Review of a minibinder against a Streptomycetaceae PRC-barrel protein

The starting design is a 77-residue minibinder that lays two helices across strands and loops of its target, a PRC-barrel domain-containing protein from Streptomycetaceae.

Target sequence: MESSNWTYRQGTGYQSGMDLAGFEVEATDGRIGKVDKHDDETDARHILVDIGRWIFGRQALLPVGMILKVDPVDRVVYVDRSKDAIKNAPEYDRDRLDGTPDYYQQVSGYYFPGPL

Starting design: GGMSEEEREREIARLEARARELLRQDDALWGEFRRYRRRRRRAGDDSNEGYRAYMARYVALSNRISAVLARIAELRQ

Predicted starting complex, target first:
């Protein structure tokens, strides 16, 4: 099984070298926040999204496998989960995320549970 | 039982053609969605009903593409 959770889907419009920092993030039911950091250099490729408008001080780590589309003209990233799904994900602790495989595994298990 | 090498290669080719067709549909949907988004913004329309309908179509199409690509990868193992 490929680690497709942390790789870009075909058809997103993402091109290697694109920096998604500053892009707006749109969930399936509307805007959720803005990309604060785009990590494309590890095995766990992700965007870190500032959702502080909804939960003060909170960031959400989204695996890139959730990305449906990147619009570089309007600077928007569309993802395939609702706002509530993103708000309920395992809490990102910005002081402790640094190289923590257990957190990435929790996130992967939350968004991409196994079959049934 | 199992699939011969020739059958596998033909099935991969068929699936690759299907993936290309689905990606064309994805591109067309993207164009349609971008036009919808521009109209919505210009009209000041904050409703999400149309937006959610487009996103549902996008998710379904993306899942179909992923399934086809996963099947190709499986056959190449």
């Amino acid at each position: 099984m490929e680690s497709s959770n942390w790789t870009y889907r075909q058809g997103t419009g993402y091109q290697s070298g694109m920096d998604l920092a500053g892009f707006e993030v749109e969930a399936t039911d509307g805007r959720i926040g803005k990309v604060d950091k785009h990590d494309d250099e590890t095995d766990a490729r992700h965007i870190l999204v500032d959702i502080g408008r909804w939960i003060f001080g909170r960031q959400a780590l989204l695996p890139v496998g959730m990305i449906l589309k990147v619009d570089p003209v309007d600077r928007v990233v569309y993802v395939d989960r609702s706002k509530d799904a993103i708000k309920n994900a395992p809490e990102y602790d910005r002081d402790r995320l640094d190289g923590t495989p257990d957190y990435y595994q929790q996130v992967s298990g939350y968004y991409f549970p196994g079959p049934l | 039982g199992g699939m011969s090498e020739e059958e596998r290669e033909r099935e991969i080719a068929r699936l690759e053609a299907r993936a290309r067709e689905l990606l064309r549909q994805d591109d067309a949907l993207w164009g349609e969605f971008r036009r919808y988004r521009r109209r919505r913004r210009r009209a000041g329309d904050d409703s999400n009903e149309g937006y959610r309908a487009y996103m549902a179509r996008y998710v379904a199409l993306s899942n179909r593409i992923s399934a086809v690509l996963a099947r190709i990868a499986e056959l190449r193992q």

On the binder's first helix, Trp30 rests against target Lys69, Asp71 and Tyr78, Phe33 also meets Tyr78, and Asp26 forms a salt bridge with target Lys69. The second helix runs from the target's Ala27–Asp29 loop, held by binder Tyr51, past the strands to target Arg9 and Gln10. All structures and effects on binding here are computed predictions, not measurements. Each trial edits the baseline, the best binder so far, and is compared with it.

Trial 1. Y51K/R52N/N63Y replaces Tyr51, which hydrogen-bonds to the target's Ala27 backbone and lies against Thr28 and Asp29; Arg52, which rests on target Asp29; and Asn63, which grazes target Arg9. The variant comes out far behind in the prediction. Lys51 gains a salt bridge to target Glu26, but Asn52 only skims the loop and Tyr63 finds no steady partner. The new charge pair apparently cannot replace close packing on the loop.

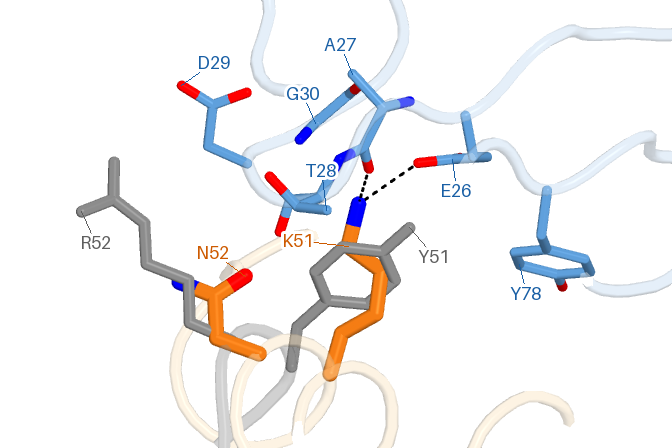
Y51K and R52N beside target Glu26 to Gly30 and Tyr78, with old side chains gray, new ones orange and target residues blue. The close-ups each come from a single predicted structure, whose polar contacts are dashed; only those that persist from model to model count as bonds in the text.

Trial 2. R52K/S66P changes the arginine on target Asp29 and a serine that brushes target Arg9. It scores below the baseline. Lys52 keeps the contact, while Pro66 has no lasting one. Proline tends to disrupt helices, making it the likelier cause.

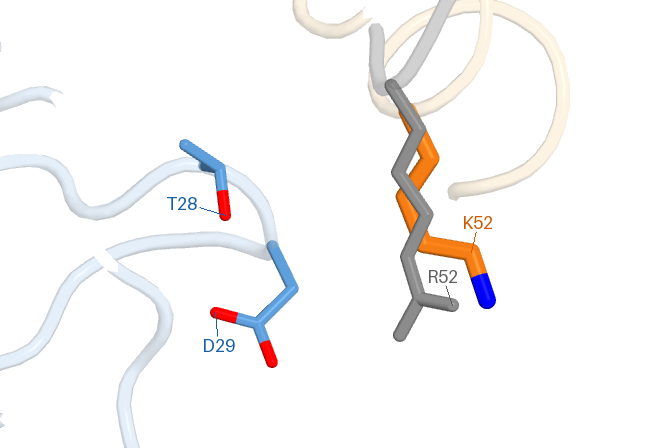
R52K next to target Thr28 and Asp29.

Trial 3. L23N/R37N/R52Y alters Leu23, packed on target Gln10; Arg37, in faint contact with target Tyr78; and Arg52, on target Asp29. The combination is predicted to be strongly deleterious. The binder can no longer be placed reliably, so contacts offer no explanation, though asparagine is a poor helix former and may weaken the first helix.

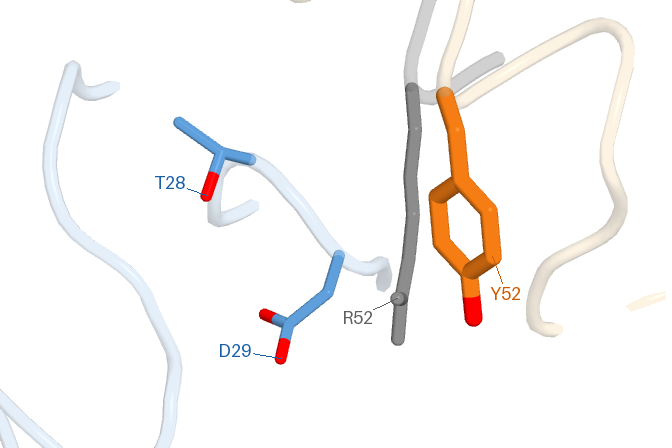
R52Y with target Thr28 and Asp29.

Trial 4. R37Y/S62W puts aromatic rings in place of Arg37, at the edge of target Tyr78, and Ser62, hydrogen-bonded to target Arg9. This pair comes out behind. Tyr37 makes only glancing contact, Trp62 lies against target Arg9 and Leu68, and binder Arg34 gains a salt bridge to target Asp71. However, the serine's hydrogen bond is gone, and binder Met55 and Leu69 leave target Tyr78 and Gln10, respectively. The bulky tryptophan may shift the second helix.

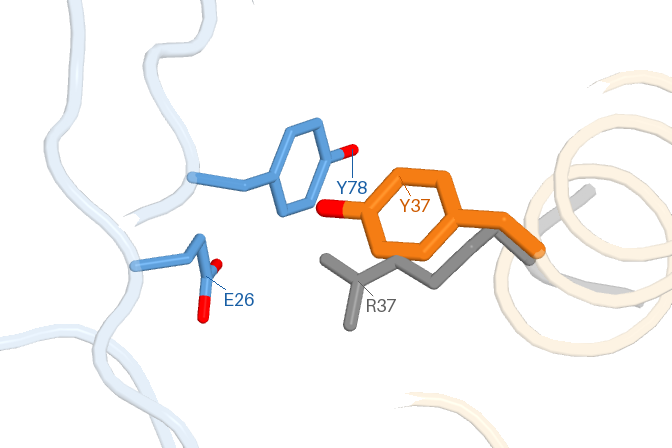
R37Y near target Glu26 and Tyr78.

Trial 5. Y51R/V59F/S62V changes Tyr51 on the target's Ala27–Asp29 loop, Val59 against target Leu68 and Asp80, and Ser62 at target Arg9. It scores far below the baseline. The modelled placement is too uncertain to read, but disturbing so much of the second helix's contact face plausibly unseats it.

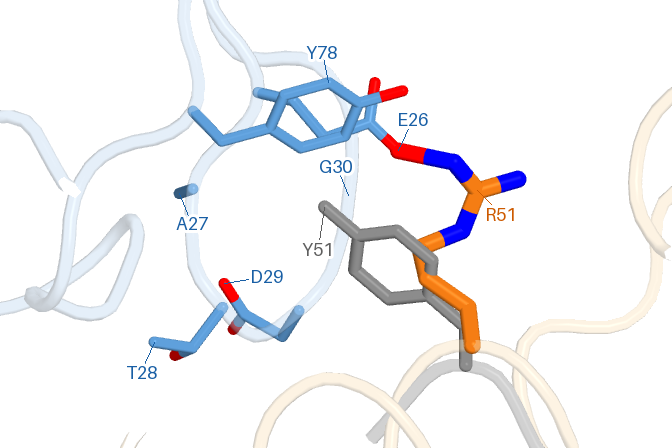
Y51R with target Glu26 to Gly30 and Tyr78.

Trial 6. A19R/Y58F replaces Ala19, which has no consistent target contact, and Tyr58, which rests on target Lys69. The prediction puts it far ahead, and it becomes the baseline. Arg19 hydrogen-bonds to target Gln10, Phe58 stays on target Lys69, and binder Tyr51 now also packs against target Tyr78. Arginine supplies reach, and a ring without a hydroxyl may better suit the lysine's hydrocarbon stem. Either edit could be responsible.

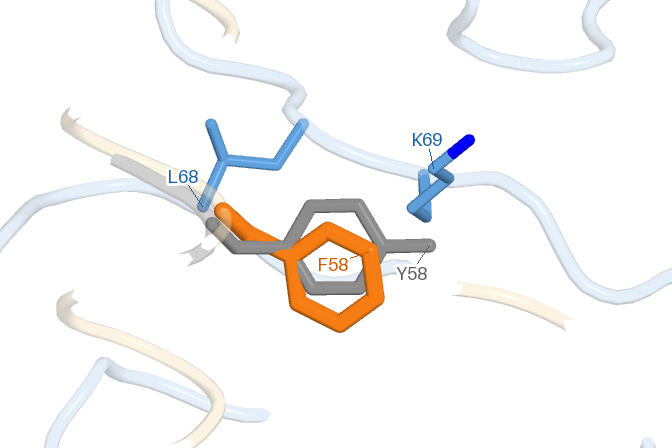
Y58F beside target Leu68 and Lys69.

Trial 7. W30R/R34H replaces the tryptophan covering target Lys69, Asp71 and Tyr78, along with Arg34, which pairs with target Asp71 in this baseline. The result falls far behind, with no dependable bound arrangement. Losing the broad ring and putting positive charge beside a target lysine are both plausible costs.

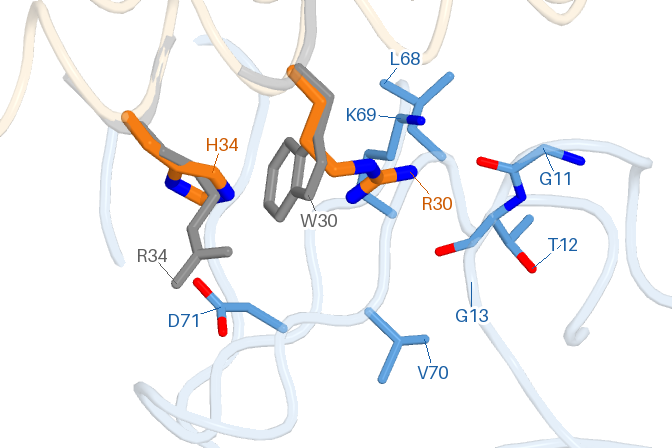
W30R and R34H laid onto the earlier design's pose, near target Gly11 to Gly13 and Leu68 to Asp71.

Trial 8. D26Q/N63Q/L69N changes Asp26, the salt-bridge partner of target Lys69; Asn63, lightly touching target Arg9; and binder Leu69, against target Gln10. It is predicted to be deleterious. None of the new side chains makes firm contact. Binder Asp27 takes over the salt bridge and Tyr51 hydrogen-bonds to target Glu26, but Tyr51 and Phe58 lose their packing on target Tyr78 and Lys69, respectively. The substitute polar contacts seem not to make up for the looser fit.

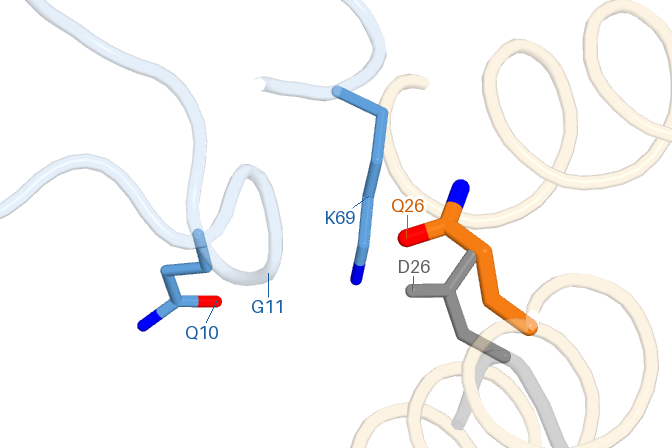
D26Q with target Gln10, Gly11 and Lys69.

Trial 9. R37Q/Y51S shortens Arg37, which now forms salt bridges with target Asp71 and Asp74 and both hydrogen-bonds to and packs against target Tyr78. It also removes the Tyr51 ring from between that tyrosine and the target's Ala27–Asp29 loop. The variant scores below the baseline. Gln37 merely grazes target Tyr78 and Ser51 holds nothing steadily, although binder Met55 gains contact with target Leu68. Lost charge and lost reach probably both matter.

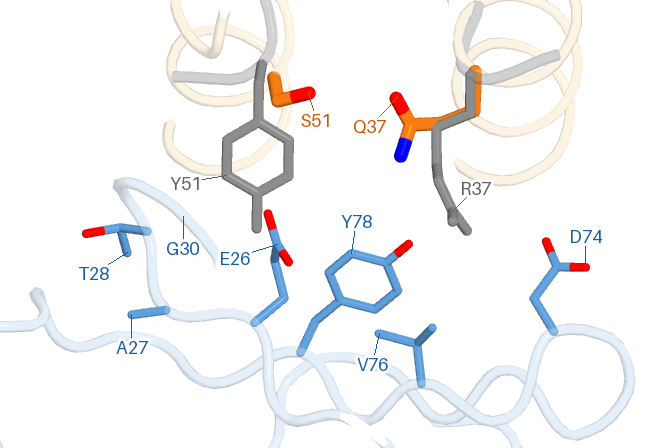
Y51S and R37Q among target residues including Glu26, Thr28, Asp74 and Tyr78.

Trial 10. R34P/R37T/F58L removes the arginines facing the target's acidic Asp71/Asp74 patch and the ring on target Lys69. A large deleterious effect is predicted. Pro34 and Thr37 disengage, and Leu58 only brushes target Leu68 and Lys69. Binder Trp30 leaves target Asp71, while binder Asn48 and Tyr51 lose hydrogen bonds to the target backbone at Asp29 and Ala27. Distortion of the helix by proline could explain such widespread losses.

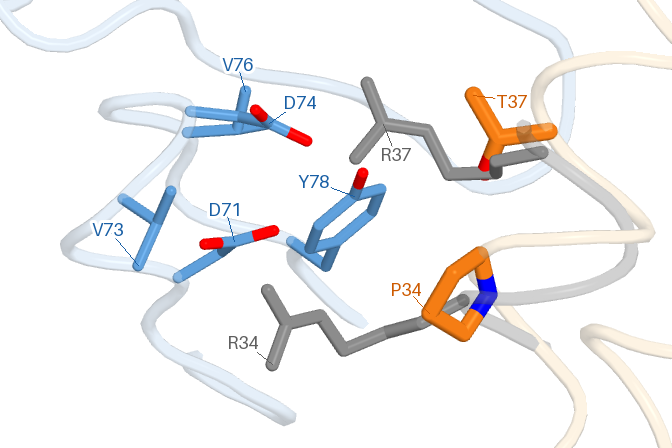
R37T and R34P near target Asp71, Asp74 and Tyr78.

Trial 11. R34Q/Y51F removes a charge paired with target Asp71 and the hydroxyl of the tyrosine bonded to the target's Ala27 backbone. The pair is predicted to be neutral and is not kept. Gln34 hydrogen-bonds to target Asp71, and Phe51 nestles against target Glu26, Thr28, Asp29 and Tyr78. This suggests that the ring at binder position 51 matters more than its hydroxyl, and that position 34 needs no charge.

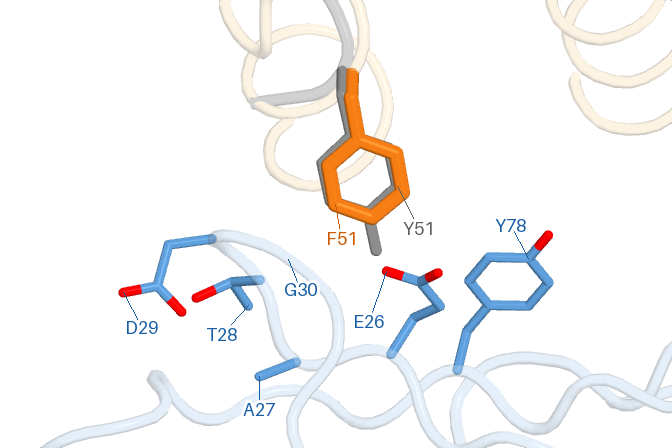
Y51F beside target Glu26 to Gly30 and Tyr78.

Trial 12. M55W/I65L changes Met55, seated on target Thr28 and Tyr78, and Ile65, which skims target Gln10. It comes out far behind. Trp55 spreads across target Ala27, Thr28, Leu68 and Tyr78 to Asp80, hydrogen-bonding to the Val79 backbone, and Leu65 settles on target Gln10. Yet binder Asn48 and Tyr51 lose their bonds to the target backbone, and Tyr51 leaves target Asp29 while gaining a bond to target Glu26. Despite its added contacts, the large ring probably crowds its neighbours out of position.

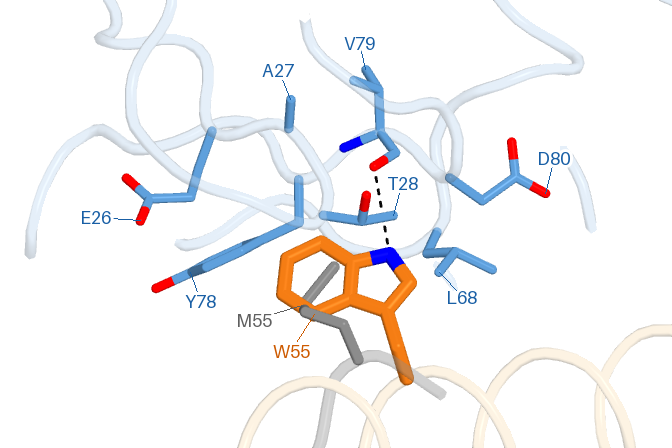
M55W among target residues including Thr28, Leu68, Tyr78 and Val79.

Trial 13. D26T/Y51H/R52Y edits the aspartate paired with target Lys69, plus Tyr51 and Arg52 on the target's Ala27–Asp29 loop. The prediction places it behind the baseline. Thr26 loses the salt bridge, His51 retains only target Tyr78, and binder Asn48 loses its backbone bond. Tyr52 does lie against target Thr28 and Asp29, but apparently cannot compensate.

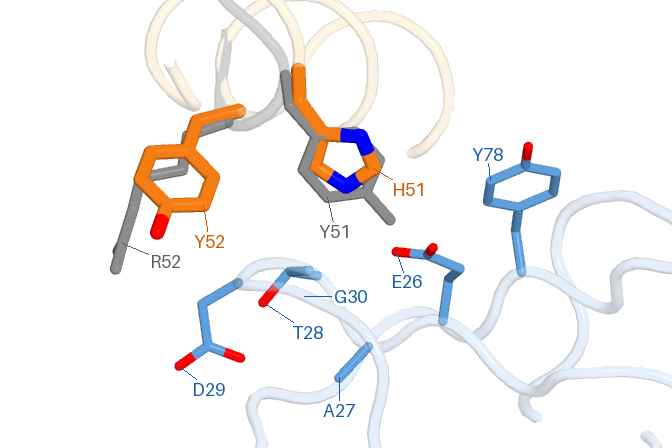
Y51H and R52Y with target Glu26 to Gly30 and Tyr78.

Trial 14. R34Q/R37K/R42G replaces Arg34 at target Asp71; Arg37 at target Asp71, Asp74 and Tyr78; and Arg42, which has no regular target partner. It scores about level with the baseline, which stands. Gln34 again hydrogen-bonds to target Asp71, Lys37 preserves the arginine's salt bridges and hydrogen bond, and Gly42 stays out of contact. Either long, positive side chain seems to serve at position 37.

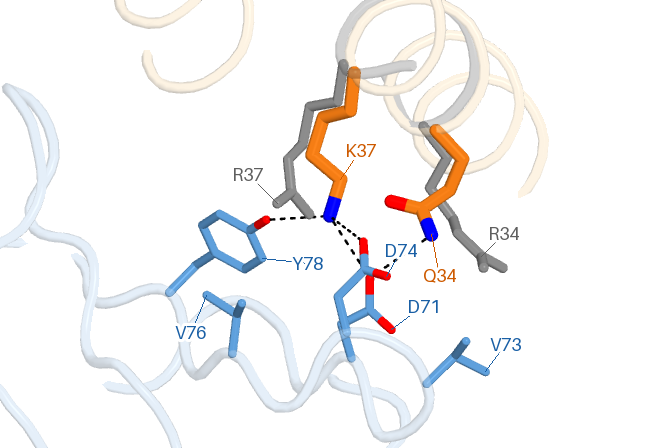
R37K and R34Q facing target Asp71, Asp74 and Tyr78.

Trial 15. R19L/V59I/L69V changes Arg19 and Leu69, both contacting target Gln10, and Val59, on target Leu68 and Asp80. The predicted effect is neutral, and the edits are dropped. Ile59 and Val69 keep their predecessors' contacts, while Leu19 loses the hydrogen bond and binder Leu23 slips off target Gln10. That bond looks dispensable, which hints, without isolating it, that Y58F matters more in trial 6.

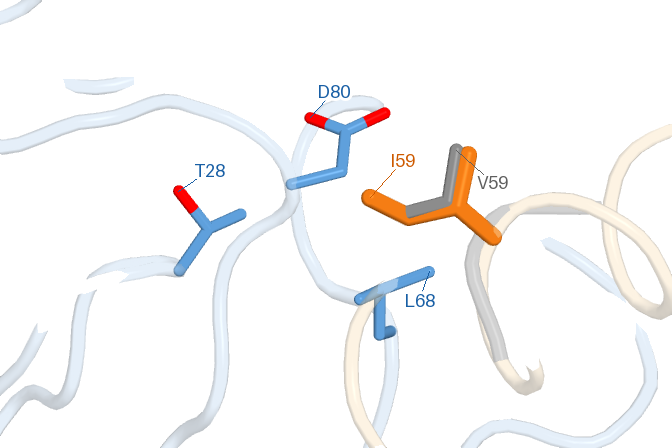
V59I with target Thr28, Leu68 and Asp80.

Trial 16. G2N/R34Q/L69V alters Gly2, a loop residue without steady target contact; Arg34, paired with target Asp71; and Leu69, on target Gln10. It scores above the baseline and replaces it. Asn2 remains unengaged, Gln34 hydrogen-bonds to target Asp71, and Val69 stays on target Gln10. Binder Tyr51 and Asn63 gain hydrogen bonds to target Glu26 and Arg9, respectively, perhaps through a small change in seating. R34Q and L69V each also appear in neutral trials, and the contacts do not reveal which edit helps.

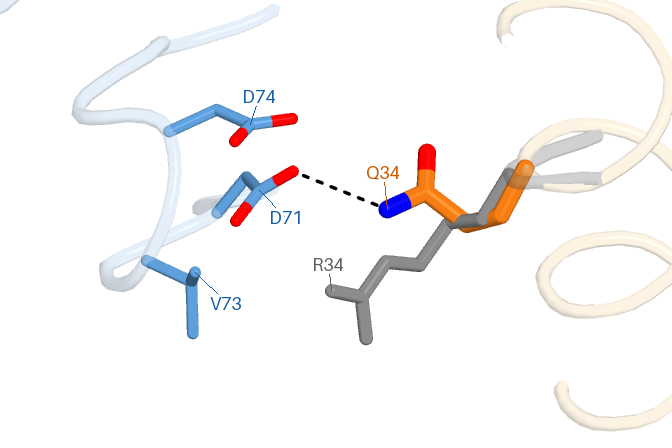
R34Q near target Asp71, Val73 and Asp74.

Trial 17. W30Q/F33I/Y51N removes the aromatic rings around target Tyr78, with Trp30 also covering target Lys69 and Asp71, and Tyr51 engaging target Glu26 to Asp29. The variant lands far behind, and the prediction finds no convincing placement. The rings probably form the core of the interface, though their separate shares are unknown.

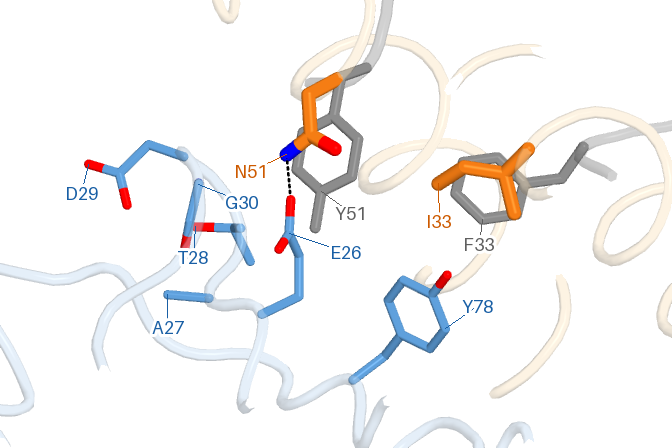
Y51N and F33I with target Glu26 to Gly30 and Tyr78.

Trial 18. R19F/D26M/S66D replaces Arg19, bonded to target Gln10; Asp26, paired with target Lys69; and Ser66, just reaching target Arg9. It is predicted to be strongly deleterious. The complex is too uncertain to assign contacts, but losing the salt bridge is a plausible contributor, consistent with trials 8 and 13.

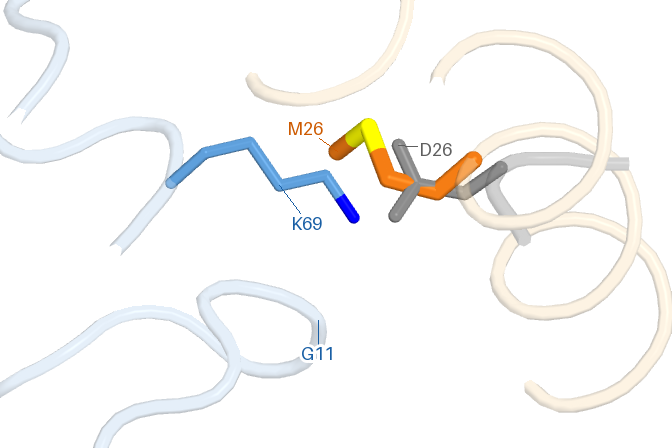
D26M laid onto the earlier design's pose, beside target Gly11 and Lys69.

The best design overall comes from trial 16 and carries G2N/A19R/R34Q/Y58F/L69V. It comes out far ahead of the start in the prediction, with a confidently modelled interface.

Final design: GNMSEEEREREIARLEARRRELLRQDDALWGEFQRYRRRRRRAGDDSNEGYRAYMARFVALSNRISAVVARIAELRQ

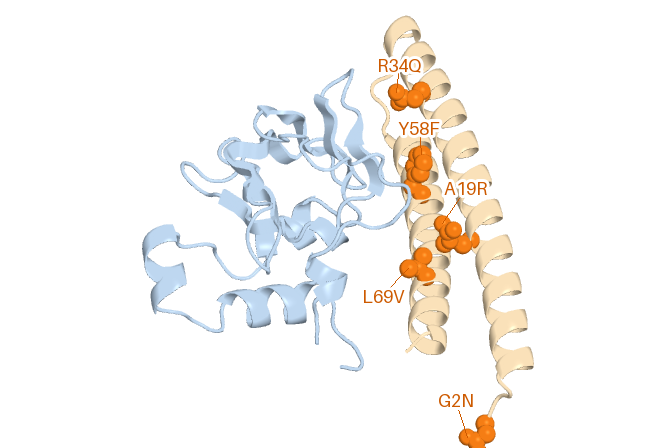
The whole final complex, with the target pale blue, the binder pale orange and side chains that differ from the start as orange spheres.

The predictions favor a binder that surrounds target Tyr78 and Lys69 with aromatic side chains: Trp30, Phe33, Phe58, and tyrosine or phenylalanine at position 51, which also covers the target's Thr28 and Asp29. Around this core they favor matched charges, with binder Asp26 opposite target Lys69 and arginine or lysine at position 37 opposite target Asp71 and Asp74. Glutamine suffices at binder position 34. Along the second helix, moderate size appears to fit best: Met55, valine or isoleucine at 59, Ser62 toward target Arg9, and leucine or valine at 69 toward target Gln10.

The predictions disfavor variants that strip away the aromatic core, remove the charge at binder position 26 or 37, put proline in a helix, or place tryptophan at 55 or 62, where new contacts come with the loss of existing ones. Every trial combines edits, so these preferences for individual positions remain inferences.